# Side-chain changes in a minibinder against a ketosteroid isomerase-like protein

Target, a bacterial ketosteroid isomerase-like protein: MSQQQNIAIAQRLLEGIGSGRSPEDIAALCATDLRFEIQGDAGVLPWIGHRVGRAALADFIREIRLRTESIAFEVEDIVTSDTRAAIIGALKTRIKATDKVIDCQFAIILTLADGLIARFQMLEDSFAVSKAAGIIPVATFER

Starting binder, 76 residues: NRFMLIVFQILFVLYNNSGKEAREHVRKLFRKIRRGAKDSESRRQARRAIRYLLSHLKKNGFSKKIIREVRRLARE

Computed backbone of the complex, before any changes:
């Protein structure tokens, strides 16, 4: 697929999320057998792990709306190849249950096939995520 | 329109924050639009994107208070 098509699909994902569309409408950008992955400590948050099916993206969007608040969300760049698009940015996200903030850079890596998102992978600071979720005791790293 | 991508970032924060703590980030995103609007064509694109944002907020049930605040931040 062309890089222009791959950029457009990444932009449609961001448009769907940013326009307040239902999680299911956004997930329709994906193949039915979508591979969904957000790496981190299993059990820390409900979306961490590997899942199959477009419902995984819909569930992720629903769960972040339910459990978190977005303080900042910035897309710094979208880079593409013939089969991939990477959304690169930074975020600040409050976990409602702990009132703690995830403040990190992220990459959302999409693998595209037949005009659909076939794989969704989000990479972020999993230590920051676990710490904000209250699984890791807070420690001072500054001296 | 590259300014639309920034508008979607603003919308994401507005949909996913029930308080005012995102104000500084929304202000930062409007500054990013202004910095990118350096010639007559990009200024027209930026104005269209901001008009879309404000229209979207009205059509989708955001309070008049929120819409006024967003309009104020867009003009800073």
């Amino acid at each position: 697929m062309s890089q222009q098509q791959n950029i457009a699909i990444a932009q449609r994902l961001l448009e769907g999320i940013g326009s307040g569309r239902s999680p299911e409408d956004i997930a329709a950008l994906c193949a039915t057998d979508l591979r969904f992955e957000i790496q981190g400590d299993a059990g820390v948050l409900p979306w961490i792990g590997h899942r199959v099916g477009r419902a995984a993206l819909a569930d992720f969007i629903r769960e972040i709306r339910l459990r978190t608040e977005s303080i900042a969300f910035e897309v710094e760049d979208i880079v593409t190849s013939d089969t991939r698009a990477a959304i690169i940015g930074a975020l600040k996200t409050r976990i409602k249950a702990t009132d703690k903030v995830i403040d990190c850079q992220f990459a959302i890596i999409l693998t595209l096939a037949d005009g659909l998102i076939a794989r969704f992978q989000m990479l972020e600071d999993s230590f920051a995520v676990s710490k904000a979720a209250g699984i890791i005791p807070v420690a001072t790293f500054e001296r | 329109n590259r300014f639309m991508l920034i508008v979607f970032q603003i919308l994401f924060v507005l949909y996913n924050n029930s308080g005012k703590e995102a104000r500084e980030h929304v202000r930062k995103l409007f500054r990013k639009i202004r910095r990118g609007a350096k010639d007559s064509e990009s200024r027209r694109q930026a104005r269209r994107a901001i008009r879309y944002l404000l229209s979207h907020l009205k059509k989708n049930g955001f309070s008049k208070k929120i819409i006024r605040e967003v309009r104020r931040l867009a003009r800073e």

The site combined a helical patch of the target, around L14 to S19, with a strand running from T68 to V75. Binder helix 1 lay across both, helix 2 followed the strand, and helix 3 reached target S19. All structures and binding effects here are model predictions, and experiments might show otherwise. Each variant was compared with its parent, the best design up to that point. Changes always refer to the binder.

## Helix 1 and its neighbours in helix 2

F8N/V13K was predicted to be strongly deleterious. In the parent, binder F8 lay against target E15 and binder V13 against target A72, whereas the variant could not be placed reliably. Replacing nonpolar side chains with polar ones probably weakened the binding face of helix 1, though either change could have been responsible.

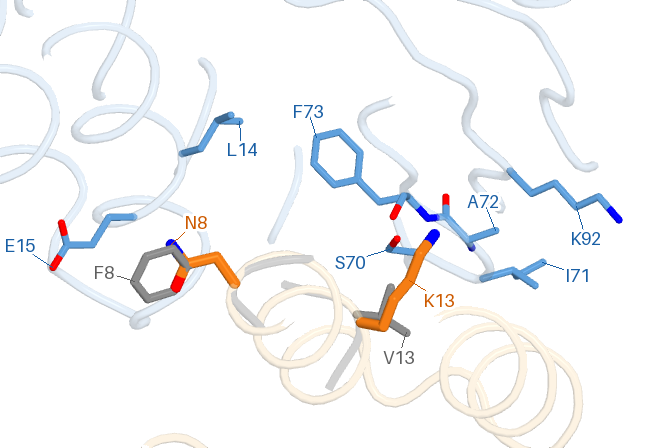
F8N/V13K laid onto the parent's pose near target E15 and A72, with old side chains in gray, new ones in orange and target residues in blue. Dashes in these pictures mark polar contacts in a single prediction; the discussion ignores those that don't recur across predictions.

L5I/A22L/K32R was inferior by the score. Binder L5 had rested on target L14 and V75, and isoleucine kept V75 but exchanged L14 for Q11 and I78. In helix 2, L22 made no lasting contact where alanine had grazed the strand. Binder R32 hydrogen-bonded to the backbone of target V75, replacing the lysine's salt bridge with target E74. The altered packing and the lost charge pair were both plausible costs.

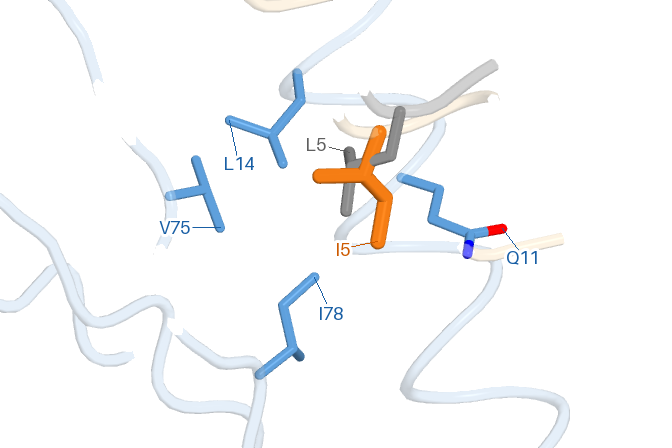
L5I beside target Q11, L14, V75 and I78.

For L5Y/F12E, a large reduction in affinity was expected, and no dependable pose emerged. Binder F12 had spanned target I17, G18, S70 and F73, linking the helical patch to the strand. A carboxylate would be costly to bury there, although tyrosine may also have fitted poorly in the place of L5.

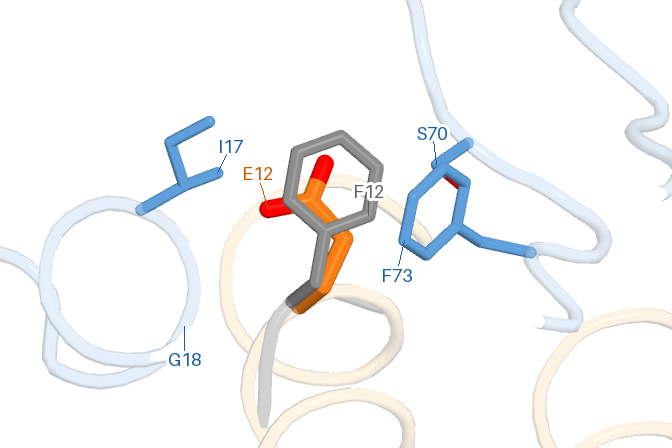
F12E laid onto the parent's pose among target I17, G18, S70 and F73.

L5F/E21D was predicted to be deleterious. Phenylalanine retained target L14 and reached Q11 and I78, but left V75. In helix 2, D21 kept the contact with target I71 and the salt bridge with R94, and no longer lay close to the like charge of E69. Since that change looked harmless, the shifted packing at position 5 was the likelier cause.

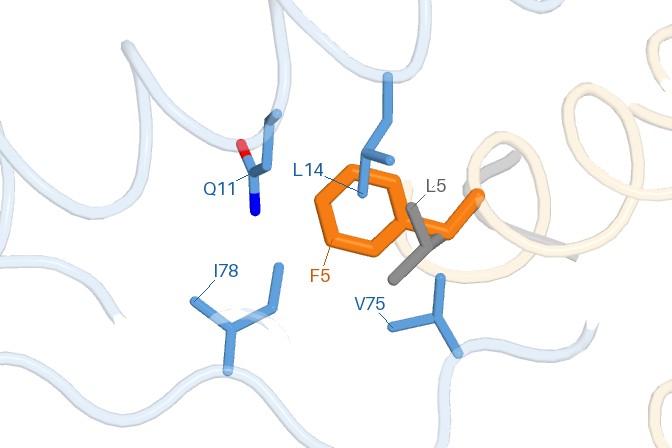
L5F with target Q11, L14, V75 and I78.

## The end of helix 1 and the surrounding contacts

Y15N/N16S was expected to enhance affinity and became the parent. Binder Y15 had lain on target S19 and G20, bonding to the S19 backbone, while the smaller asparagine bonded to the backbone of target G18. Binder S16 kept a hydrogen bond to the target S70 backbone and also touched E69. The gain came despite the loss of links from binder S18 to target E69 and from binder E21 to target R94. Short polar side chains may have suited this exposed backbone, but the two changes were not tested separately.

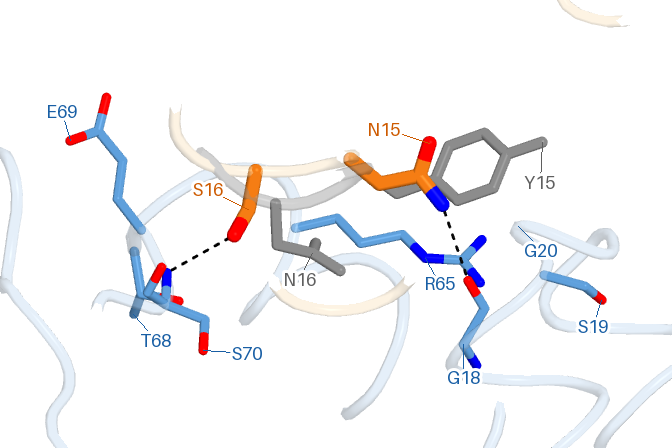
Y15N/N16S near target G18, S19, G20, E69 and S70.

The score placed F12Y/S16K/A22V below this new parent. Tyrosine preserved the contacts of F12, and binder V22 packed against target I71. Lysine, however, lost the serine's hold on target E69 and S70, and neighbouring binder N17 also lost its bond to S70. Disruption at the helix end offered one explanation, and a partly buried tyrosine hydroxyl another.

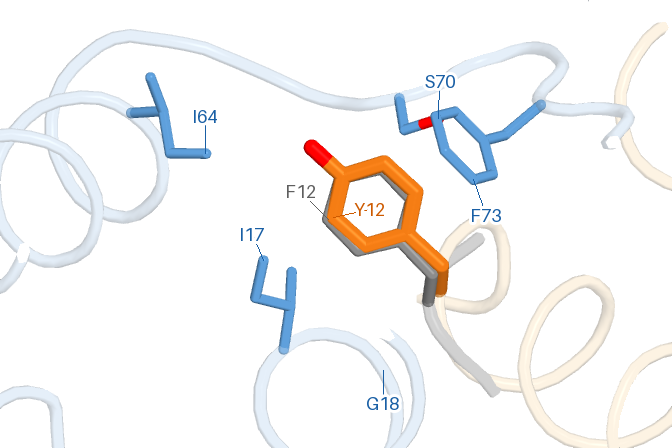
F12Y among target I17, G18, I64, S70 and F73.

V7A/F8Y/A22G was predicted to be neutral and was not kept. Neither valine nor alanine at position 7 engaged the target, and position 22 remained marginal. Binder Y8 stayed on target E15 and added L14, while binder S18 took over from N17 in bonding to the target S70 backbone. The second aromatic at position 8 thus seemed tolerable, unless opposing effects had cancelled.

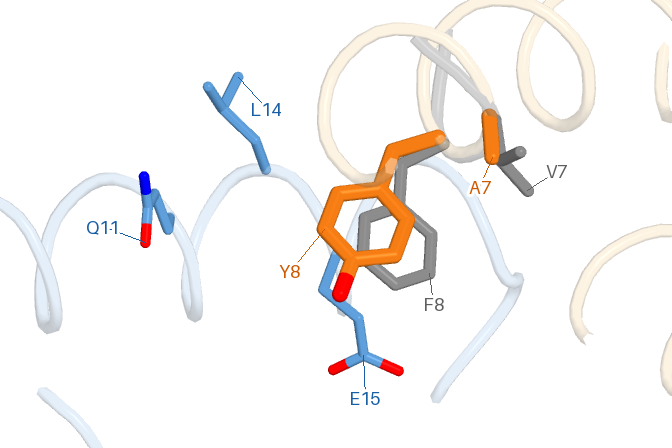
F8Y and V7A, shown with target Q11, L14 and E15.

A reduction in affinity was expected for E21W/H56T. In this parent, binder E21 touched target I71 and paired with target K92, and tryptophan preserved only the packing. In helix 3, H56 had packed against target S19 and bonded to its backbone, but the shorter threonine scarcely reached it. Both changes removed polar interactions, and binder L5 also slipped off target L14.

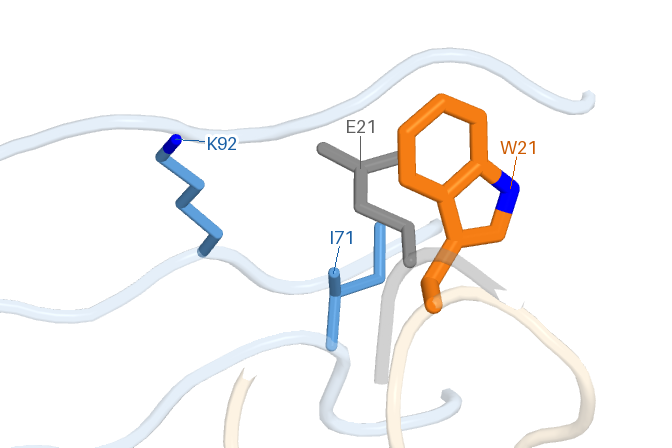
E21W beside target I71 and K92.

## Contacts along the target strand

F12V/H25Y proved inferior by the score. Valine kept target G18 and F73 but lost I17 and S70, probably because it was too small to fill the ring's space. In helix 2, Y25 preserved the histidine's packing on target A72 and its bond to the F73 backbone, and added E74. Elsewhere, the salt bridge from binder K32 to target E74 disappeared.

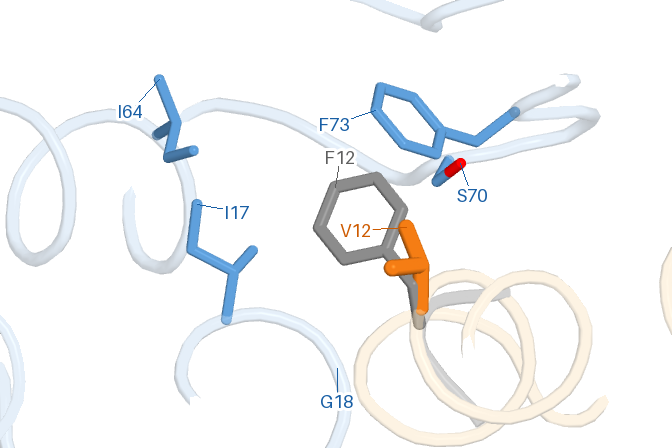
F12V among target I17, G18, I64, S70 and F73.

L29Y/K32E was predicted to be highly deleterious. Binder L29 had hardly met the target, whereas tyrosine packed on target E74 and hydrogen-bonded to it and to the F73 backbone. Binder E32, however, lost the lysine's salt bridge with E74 and its bond to the V75 backbone. Placing an acid near E74 probably outweighed the new bonds, though the bulky tyrosine might also have contributed to the packing lost by binder L5, Q9 and F12.

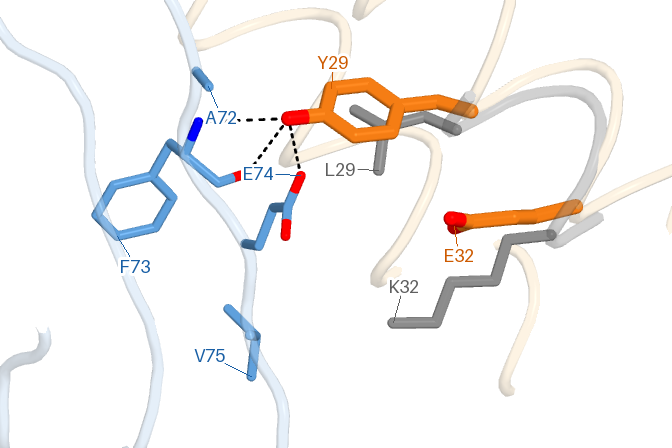
L29Y/K32E along target A72, F73, E74 and V75.

F8Y/S18T/H25F was superior by the score, and all three changes were carried forward. Binder Y8 lay on target E15 as before, and loop position 18 had no steady contact with either side chain. Binder F25 gave up the histidine's backbone hydrogen bond but covered target A72, F73 and E74. Binder K28 gained packing on E74, while K32 lost its salt bridge. Broader coverage of the strand was a reasonable explanation, although H25F was never tested alone.

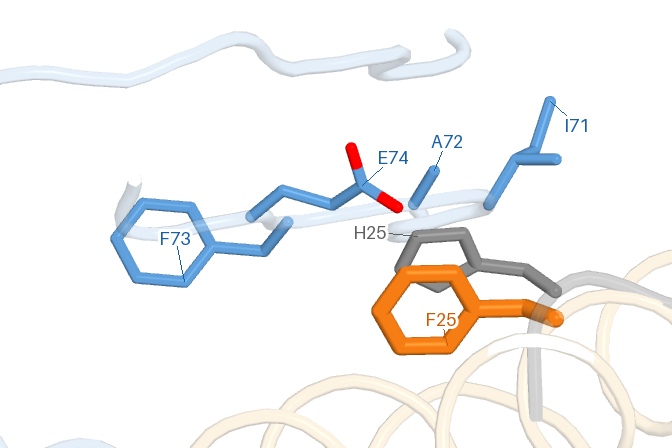
H25F against target I71, A72, F73 and E74.

Q9W alone was expected to reduce affinity sharply. Glutamine in helix 1 had packed on target F73, E74 and V75 and hydrogen-bonded to the V75 backbone. Tryptophan touched the same residues without that bond, and binder L5 lost both target L14 and V75. Backbone groups at a strand edge need polar partners, and the large ring apparently failed to supply one while displacing its neighbour.

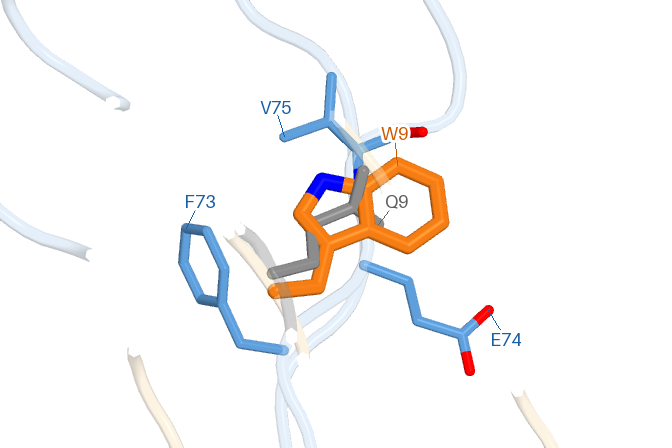
Q9W beside target F73, E74 and V75.

Q9S/N15R/E21Y was also predicted to be strongly deleterious. Serine bonded to the backbone of target F73 and V75 but lacked the glutamine's packing, suggesting that hydrogen bonding alone was insufficient. Binder R15 exchanged the bond to target G18 for one to S19 and packed on both, but came near target R65, a likely source of repulsion. Binder Y21 touched target I71, as glutamate had. The cost could not be assigned to any one change.

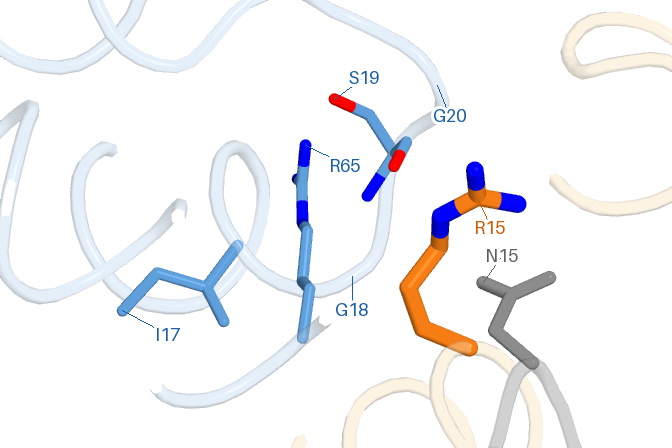
R15, introduced by N15R, near target G18, S19, G20 and R65.

L29M was predicted to be beneficial and entered the parent. Leucine had only brushed target E74, whereas methionine packed against it. The salt bridge from binder K32 to E74 returned, and binder F12 shifted from target G18 toward I64. A flexible, unbranched side chain may have reached the glutamate without crowding the surrounding residues.

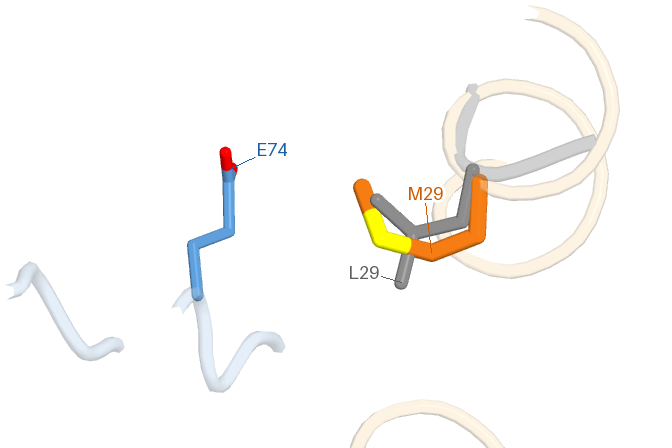
L29M beside target E74.

## Packing across the binder's helices

With L11M/F25L, affinity was expected to fall steeply, and the complex had no reliable pose. Binder L11 had covered target G18, and binder F25 had lain along target A72 to E74. Leucine may have been a poor substitute for a flat ring on the strand, but an effect of methionine at position 11 could not be excluded.

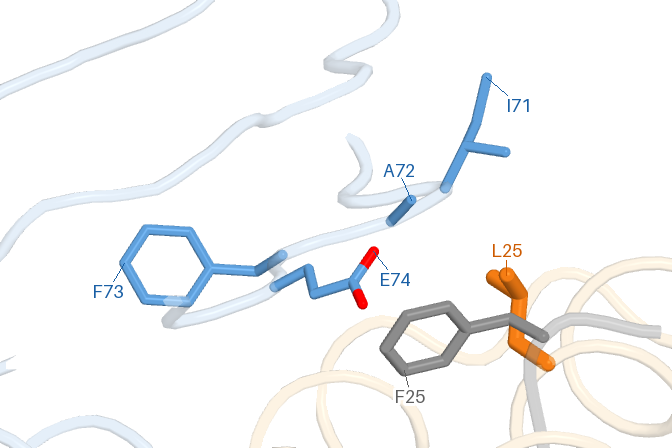
F25L, shown with target I71, A72, F73 and E74.

N1S/L5I/H56M was inferior by the score. Position 1 stayed clear of the target. Isoleucine at position 5 again kept target V75 while trading L14 for Q11, and binder M56 only skimmed target S19, where histidine had packed. Binder F12 also lost target I64. Looser packing at either edge of the site could have explained the result.

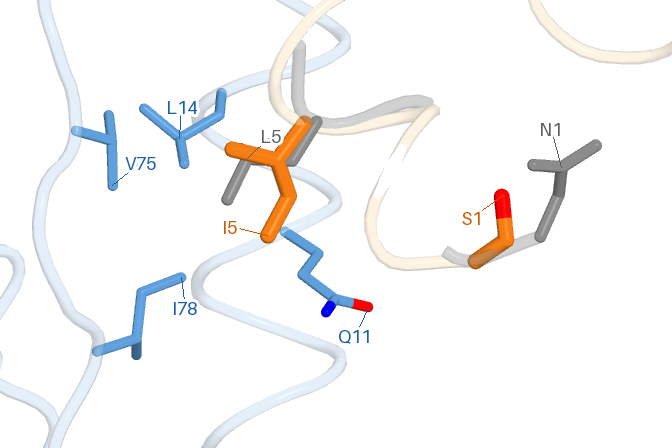
L5I and N1S, shown with target Q11, L14, V75 and I78.

## What the target favored

The best design carried F8Y/Y15N/N16S/S18T/H25F/L29M. It was far superior to the start by the score, and its interface was predicted with confidence.

Its sequence: NRFMLIVYQILFVLNSNTGKEAREFVRKMFRKIRRGAKDSESRRQARRAIRYLLSHLKKNGFSKKIIREVRRLARE

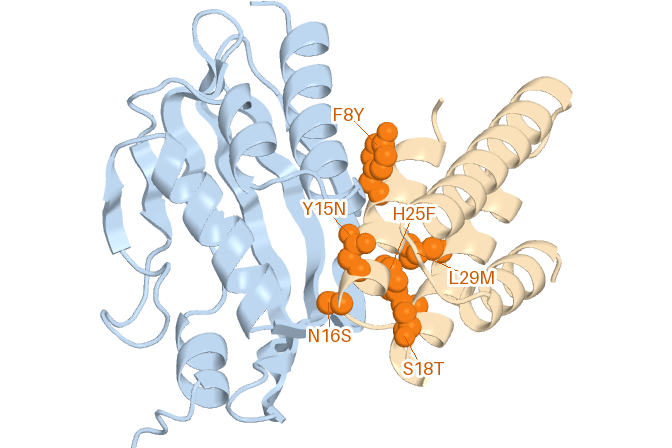
The whole final complex, with the target in pale blue, the binder in pale orange and side chains that differ from the start as orange spheres.

The predictions favored a helix 1 with leucine at position 5 on target L14 and V75, an aromatic at 8 on target E15, and phenylalanine at 12 between the helical patch and the strand. Glutamine at 9 supplied both packing and a bond to the target V75 backbone. Nonpolar L11 and V13 completed this face, and short polar residues at 15 to 17 met the backbone of target G18 and S70.

In helix 2, the predictions favored phenylalanine at 25 over the strand, methionine at 29, and lysines at 28 and 32 around target E74. Binder E21 lay within reach of target K92 or R94, and H56 in helix 3 covered target S19.

The clearest change to avoid was tryptophan at 9. Variants with several changes also argued, less directly, against replacing L5 or F12, making positions 8 and 13 polar, and placing an acid near target E74 or a base near target R65.